Researcher: The target is a DUF4265 domain-containing protein from Stenotrophomonas, possibly just one domain of it, and the binder is a 65-residue minibinder.

Target sequence: MNDRATKVRFALDDGGVEIMHVRLLPDGSLVLDNIPFYAYGVSCGDTIATERDEDGLMFVGVLARGGHSTYRVRLPAFAGDERFLMRWSELEVLGCSYEGSNVGERLLYAVDVPSHAAVAEVYRLLEQGESEGDWEFEEGFYCSPDFISSELH

Starting design: RRRRTLSDLFAGIKEEDAELVSEKDGIKTYKYTSPDGSVTVYFEIPSDEPFSPSNALKIIVEVER

Predicted starting complex, target first:
Amino acid sequence: MNDRATKVRFALDDGGVEIMHVRLLPDGSLVLDNIPFYAYGVSCGDTIATERDEDGLMFVGVLARGGHSTYRVRLPAFAGDERFLMRWSELEVLGCSYEGSNVGERLLYAVDVPSHAAVAEVYRLLEQGESEGDWEFEEGFYCSPDFISSELH
Amino acid sequence: RRRRTLSDLFAGIKEEDAELVSEKDGIKTYKYTSPDGSVTVYFEIPSDEPFSPSNALKIIVEVER
């Protein structure tokens, strides 16, 4: 009835707020339905806990990981979207998706890495683009493949 | 890697690009909407400070689905 239940406020380390969309599942779970552009430590597909206040829903923690990792790619001020899109096929083949943001002086892309994707290769490609001067990148959240490591003990 | 702040990310936004939408309790709130309408940013700035993302006490960003 109230569409505000599909938006959740995420407090950022710098005191700011990112508002993102969540999908309400039939069992009452809230699943993050955006690739985070600014928040750290959370990825699309995570099941989240919230508390309601006078401004709506506020994120208070992750209840279950969806297995996705999050990276952000920020282009130089003079570069257009073709800089990112010319190299996108390499990330797309690995299973990644993206959302774009045109705020401020430089284009910003939020990149989602699904649980089955080779996140180490994604990181290598992003690092290669940075070393070649094509962009800067950062890690929003790395979902470790620790379940494989724990099976090897 | 160094974590980014919203004030650094939005440093190029100027007062002429934003709309003053309220002033209350010594705080001016400015609204910036991206050219394609997909992102809205609010800057809460002390009334006695000039507009700058670096002067904001709080920055709120919302990405449209």

How does the binder sit?

Modeller: The structures and binding effects here, however plausible, are computed rather than measured. The binder's fourth strand pairs with the target's strand at Val17 and Ile19, and the binder's final residue, Arg65, reaches target His21 and Asp33. Its first helix lays Leu6, Leu9 and Phe10 around target Tyr38, while its N-terminal arginines form salt bridges with target Glu130, Asp13 and Glu138.

Researcher: Would one anticipate the D36N mutant binding less well than the starting design?

Modeller: No; better binding is predicted. Binder Asp36, in a loop, has no lasting contact. Asn36 hydrogen-bonds to the backbone of target Gly100, rests against target Asn102 and bonds to it through its own backbone. An amide can donate hydrogen bonds where a carboxylate cannot, which may explain the gain. This mutant becomes the running best.

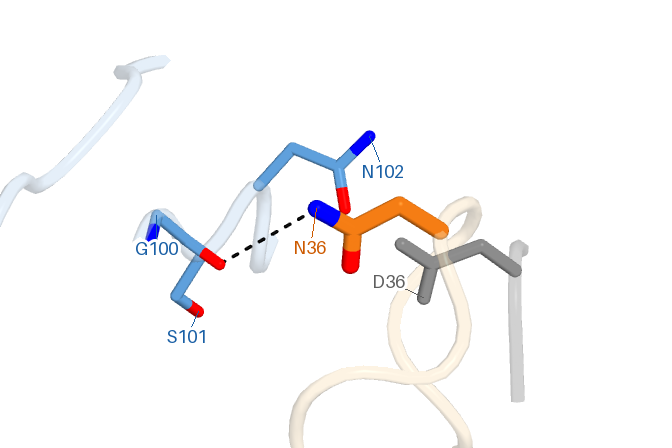
D36N beside target Gly100, Ser101 and Asn102, with the old side chain gray, the new one orange and target residues blue. Here and below, any dashes link polar atoms that lie close in one sampled model; a bond that most other predictions lack is treated as absent in the text.

Researcher: True or false: with V39L, predicted binding falls below that of the running best.

Modeller: True, it is predicted to bind less well, so Val39 stays. This third-strand valine touches target Phe37. Leucine also reaches target Tyr38 and Ser101, but binder Tyr32 loses target Val103. The extra bulk may disturb neighbouring packing.

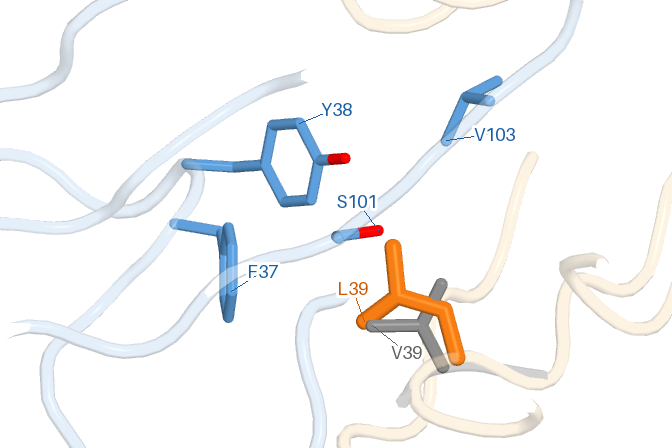
V39L with target Phe37, Tyr38, Ser101 and Val103.

Researcher: Can you tell me whether R65I damages the interface?

Modeller: Yes, predicted binding suffers greatly. Binder Arg65 lies against target His21 and holds target Asp33 by a salt bridge and a hydrogen bond to its backbone. Isoleucine only grazes target His21, Asn34 and Glu99, and binder Asn36 lets go of target Asn102. A short, branched side chain seems unable to span this polar patch. Arg65 stays.

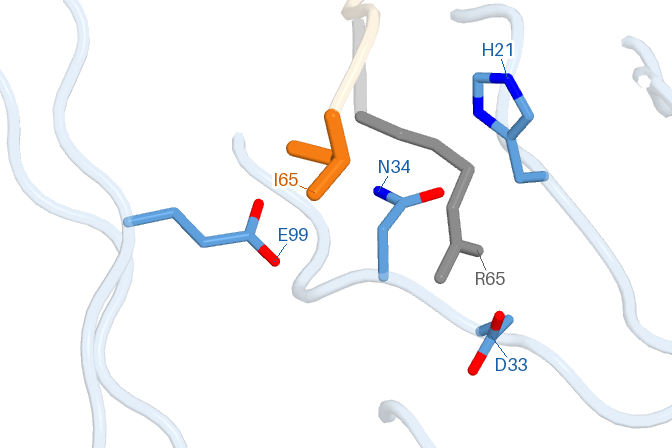
R65I with target His21, Asp33, Asn34 and Glu99.

Researcher: Would one expect V63H to bind less well than the running best?

Modeller: No; one would expect better binding. Binder Val63, in the fourth strand, touches target Glu18, Asn34 and Phe37. Histidine keeps these and the pairing with target Ile19, adding a hydrogen bond to Glu18 and contact with Met20. Several backbone hydrogen bonds go, including this position's to target His21, but a polar ring seems to suit the partly polar site. V63H is carried forward.

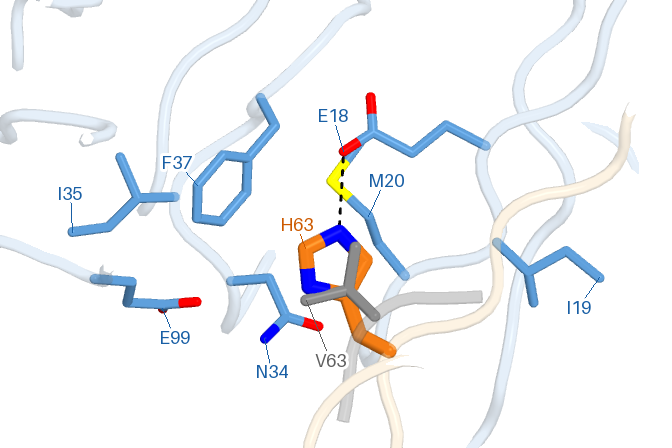
V63H with target Glu18, Ile19, Met20, Asn34 and Phe37.

Researcher: True or false: with R65Y, the binder is no longer expected to match the running best.

Modeller: False; predicted binding is about the same. Tyrosine loses the salt bridge to target Asp33 but, unlike isoleucine, stays against His21. That suggests covering His21 matters more than charge, though the two replacements are made on different backgrounds. Binder Asn36 also gains contact with target Asn102, which may compensate. Arg65 remains.

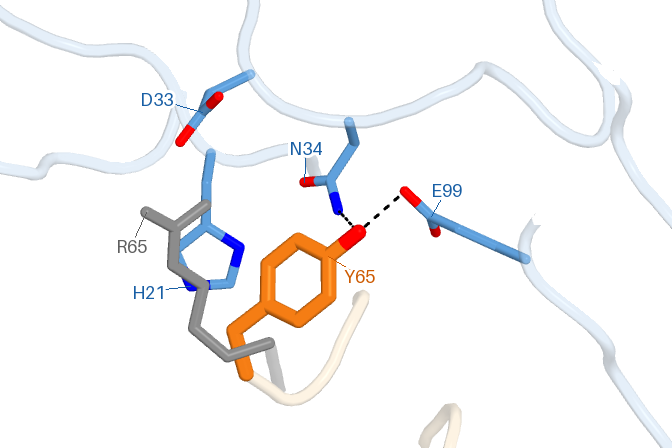
R65Y with target His21, Asp33, Asn34 and Glu99.

Researcher: Could you say whether E64D harms the interface?

Modeller: Binding is predicted to hold. Either acid at this binder loop position merely brushes target His21, so shortening it probably costs little. A new hydrogen bond from binder His63 to target Asn34 brings no clear benefit, and the replacement is not kept.

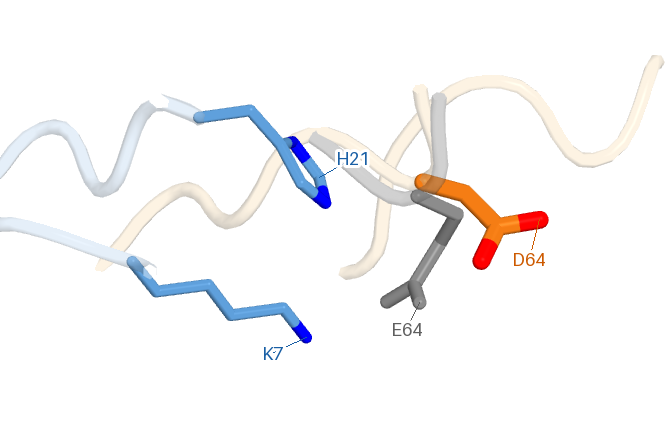
E64D with target Lys7 and His21.

Researcher: Would one anticipate weaker binding from F10P?

Modeller: No, comparable binding is anticipated. Phe10, in the binder's helix, lies against target Tyr38 and Val103, whereas proline makes no steady contact, and binder Leu9 loses target Arg74. Binder Arg4 picks up target Tyr38, Leu108 and a hydrogen bond to Glu138, possibly offsetting the loss. Phe10 stays.

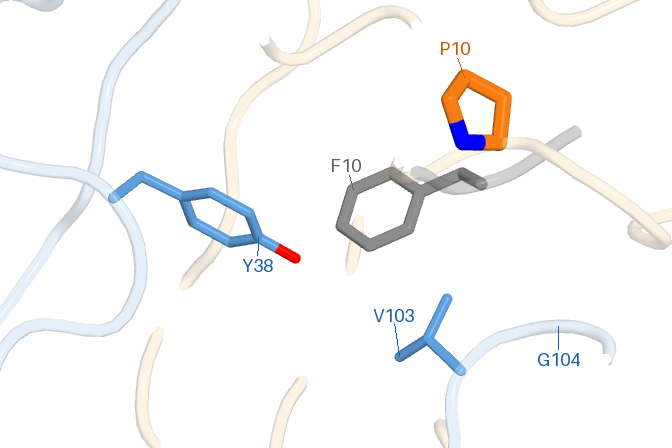
F10P with target Tyr38, Val103 and Gly104.

Researcher: True or false: V61T weakens predicted binding.

Modeller: False; the mutant is predicted to bind about as well. Binder Val61 pairs through its backbone with target Val17 and Ile19 and touches Tyr38. Threonine preserves all that and adds target Glu18. Both are beta-branched and suit strands, which probably explains the tolerance. The running best is unchanged.

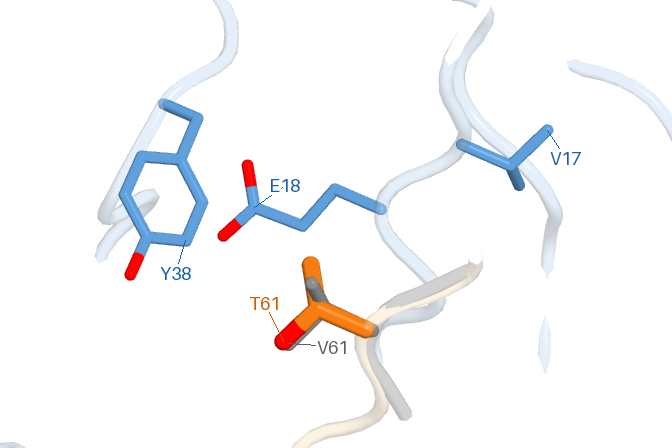
V61T with target Val17, Glu18 and Tyr38.

Researcher: Can you tell me whether L6Y damages the interface?

Modeller: It is expected to hold about level. Leu6, in the binder's helix, touches target Leu12 and Tyr38, and its backbone hydrogen-bonds to target Asp14. Tyrosine keeps both hydrophobic contacts and leans on Asp14 without that bond, so the site appears to have room for a ring. Leu6 stays.

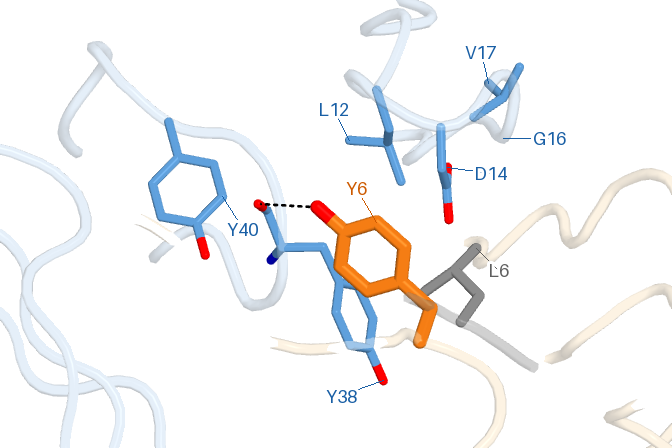
L6Y with target Leu12, Asp14 and Tyr38.

Researcher: Would one expect the R3M mutant to bind less well than the running best?

Modeller: Yes, weaker binding is expected. Arg3, in the binder's N-terminal loop, forms a salt bridge with target Asp13 and rests on Tyr40. Neutral methionine cannot form the bridge and only skims Tyr40. Those losses may contribute, and Arg3 is retained.

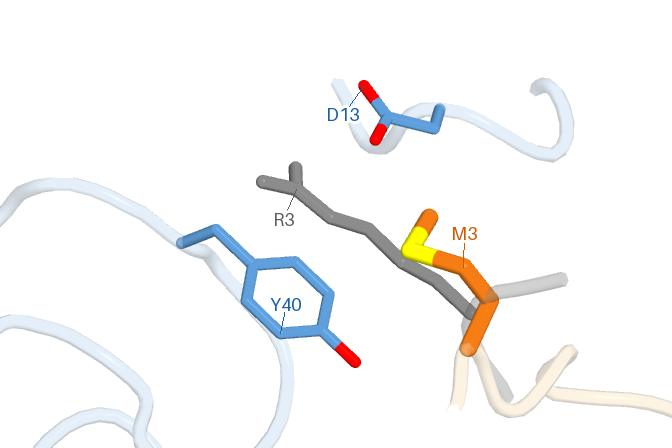
R3M with target Asp13 and Tyr40.

Researcher: True or false: with L6D, predicted binding drops below the running best.

Modeller: False; it is predicted to be about equal. Aspartate gives up the leucine's contacts with target Leu12 and Tyr38 and puts a like charge near Asp14. New hydrogen bonds from binder Ala11 and Asn36 to target Glu105 and Asn102 might compensate, but the contacts do not really explain the result. Binder Arg3 also loses both partners here, so their loss alone may not account for R3M. Leu6 remains.

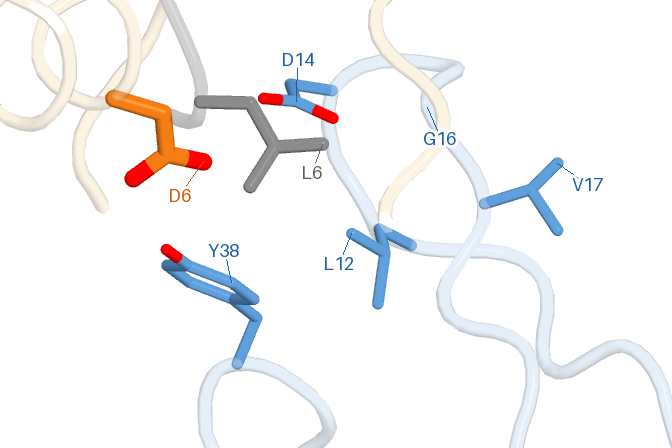
L6D with target Leu12, Asp14 and Tyr38.

Researcher: Would you be able to tell me whether E64L harms the interface?

Modeller: It is predicted to benefit binding. Leucine, like glutamate, scarcely reaches target His21, so local contacts do not explain the gain. Elsewhere, binder Asn36 regains its hydrogen bonds to target Gly100 and Asn102, suggesting an indirect effect. Removing a negative charge, which E64D retains, might also help against this acidic target. E64L joins the running best.

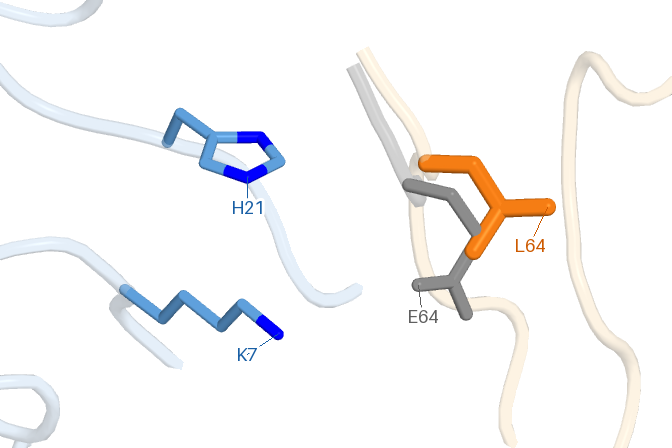
E64L with target Lys7 and His21.

Researcher: Would one anticipate H63I binding less well than that design?

Modeller: Yes, far weaker binding is anticipated. Binder His63 now hydrogen-bonds to target Glu18, Asn34 and Glu99. Isoleucine keeps the strand pairing and much of the packing but loses those bonds and target Met20, while binder Asn36 loses target Gly100. With valine also inferior, the site seems to need polar bonding as well as filling. His63 stays.

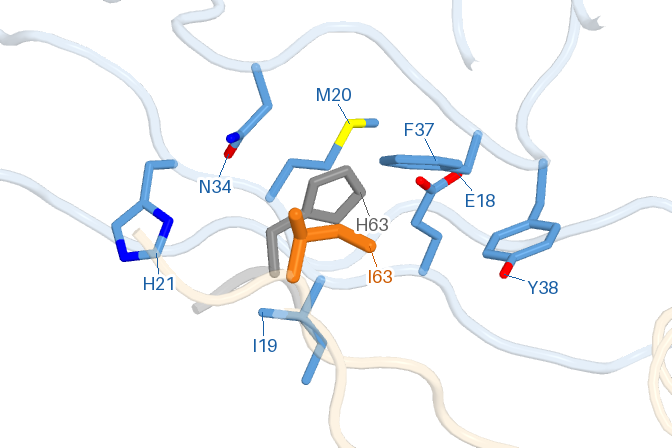
H63I with target Glu18, Ile19, Met20, His21, Asn34 and Phe37.

Researcher: True or false: V41I lowers predicted binding.

Modeller: False; modelled binding is much the same. Both side chains touch target Val103 from the binder's third strand. Binder Ile13 gains contact with Val103 while binder Ser38 loses a hydrogen bond to target Gly100, perhaps an even trade. Val41 is retained.

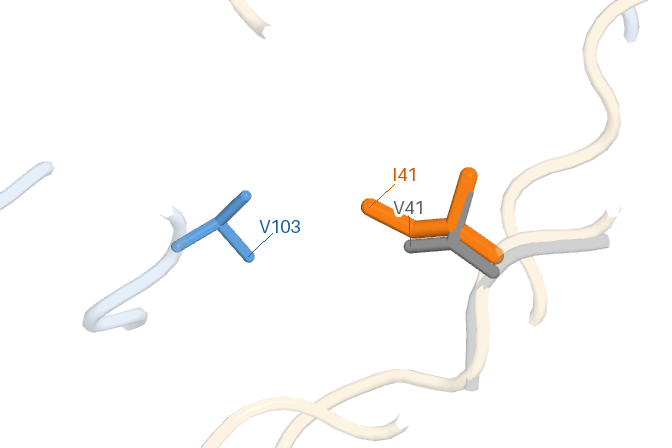
V41I with target Val103.

Researcher: Could you tell me whether I13S damages the interface?

Modeller: Yes, binding is predicted to suffer. Both residues, in a binder loop, only graze target Val103 and Gly104, and the mutant even gains backbone hydrogen bonds elsewhere, so the contacts offer no explanation. Isoleucine may support the binder's own fold, and it stays.

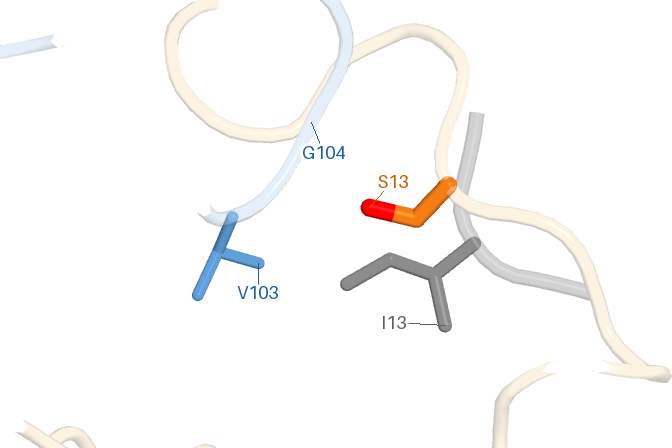
I13S with target Val103 and Gly104.

Researcher: Would one expect weaker binding from R1M?

Modeller: No, comparable binding is expected. Binder Arg1 forms a salt bridge with target Glu130, hydrogen-bonds to the backbone of Phe137 and touches Phe137 and Glu138. Methionine holds none of these. A mobile chain end may contribute less than its contacts suggest. The replacement is not kept.

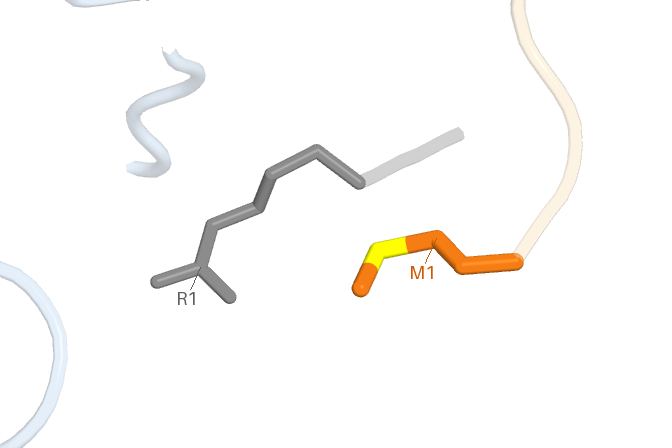
R1M, with the old binder laid onto the new pose and no target residue close enough to be drawn.

Researcher: Which design is best overall?

Modeller: The one carrying D36N, V63H and E64L. It is predicted to bind far better than the start, and its interface is modelled with confidence.

Final design: RRRRTLSDLFAGIKEEDAELVSEKDGIKTYKYTSPNGSVTVYFEIPSDEPFSPSNALKIIVEHLR

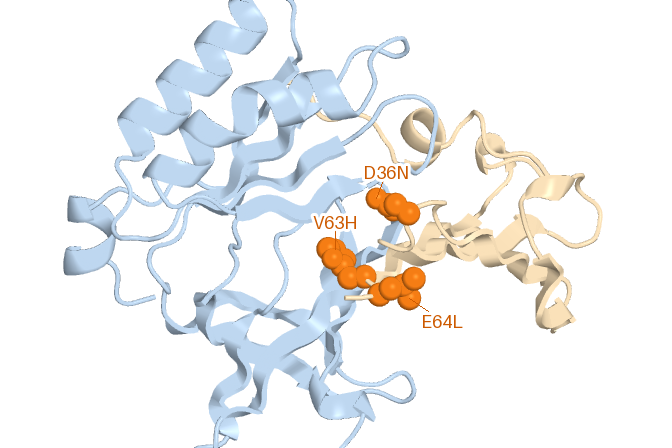
The final complex, with the target pale blue, the binder pale orange and the side chains changed by D36N, V63H and E64L as orange spheres.

Researcher: What does this target want from a binder?

Modeller: The predictions favor a strand that pairs with target Val17 and Ile19 through binder positions 59 and 61, with valine or threonine at 61. They favor histidine at binder position 63 to meet target Glu18, Asn34 and Glu99, and asparagine at 36 to meet target Gly100 and Asn102. At the binder's tail, they prefer leucine over an acid at 64, and arginine or tyrosine at 65 to cover target His21.

They also favor keeping binder Arg3, Ile13 and a compact Val39. Binder positions 1, 6 and 10 tolerate drastic single replacements despite their contacts, and 41 takes valine or isoleucine. The choices to avoid in the binder are isoleucine at 63 or 65 above all, followed by leucine at 39, methionine at 3 and serine at 13.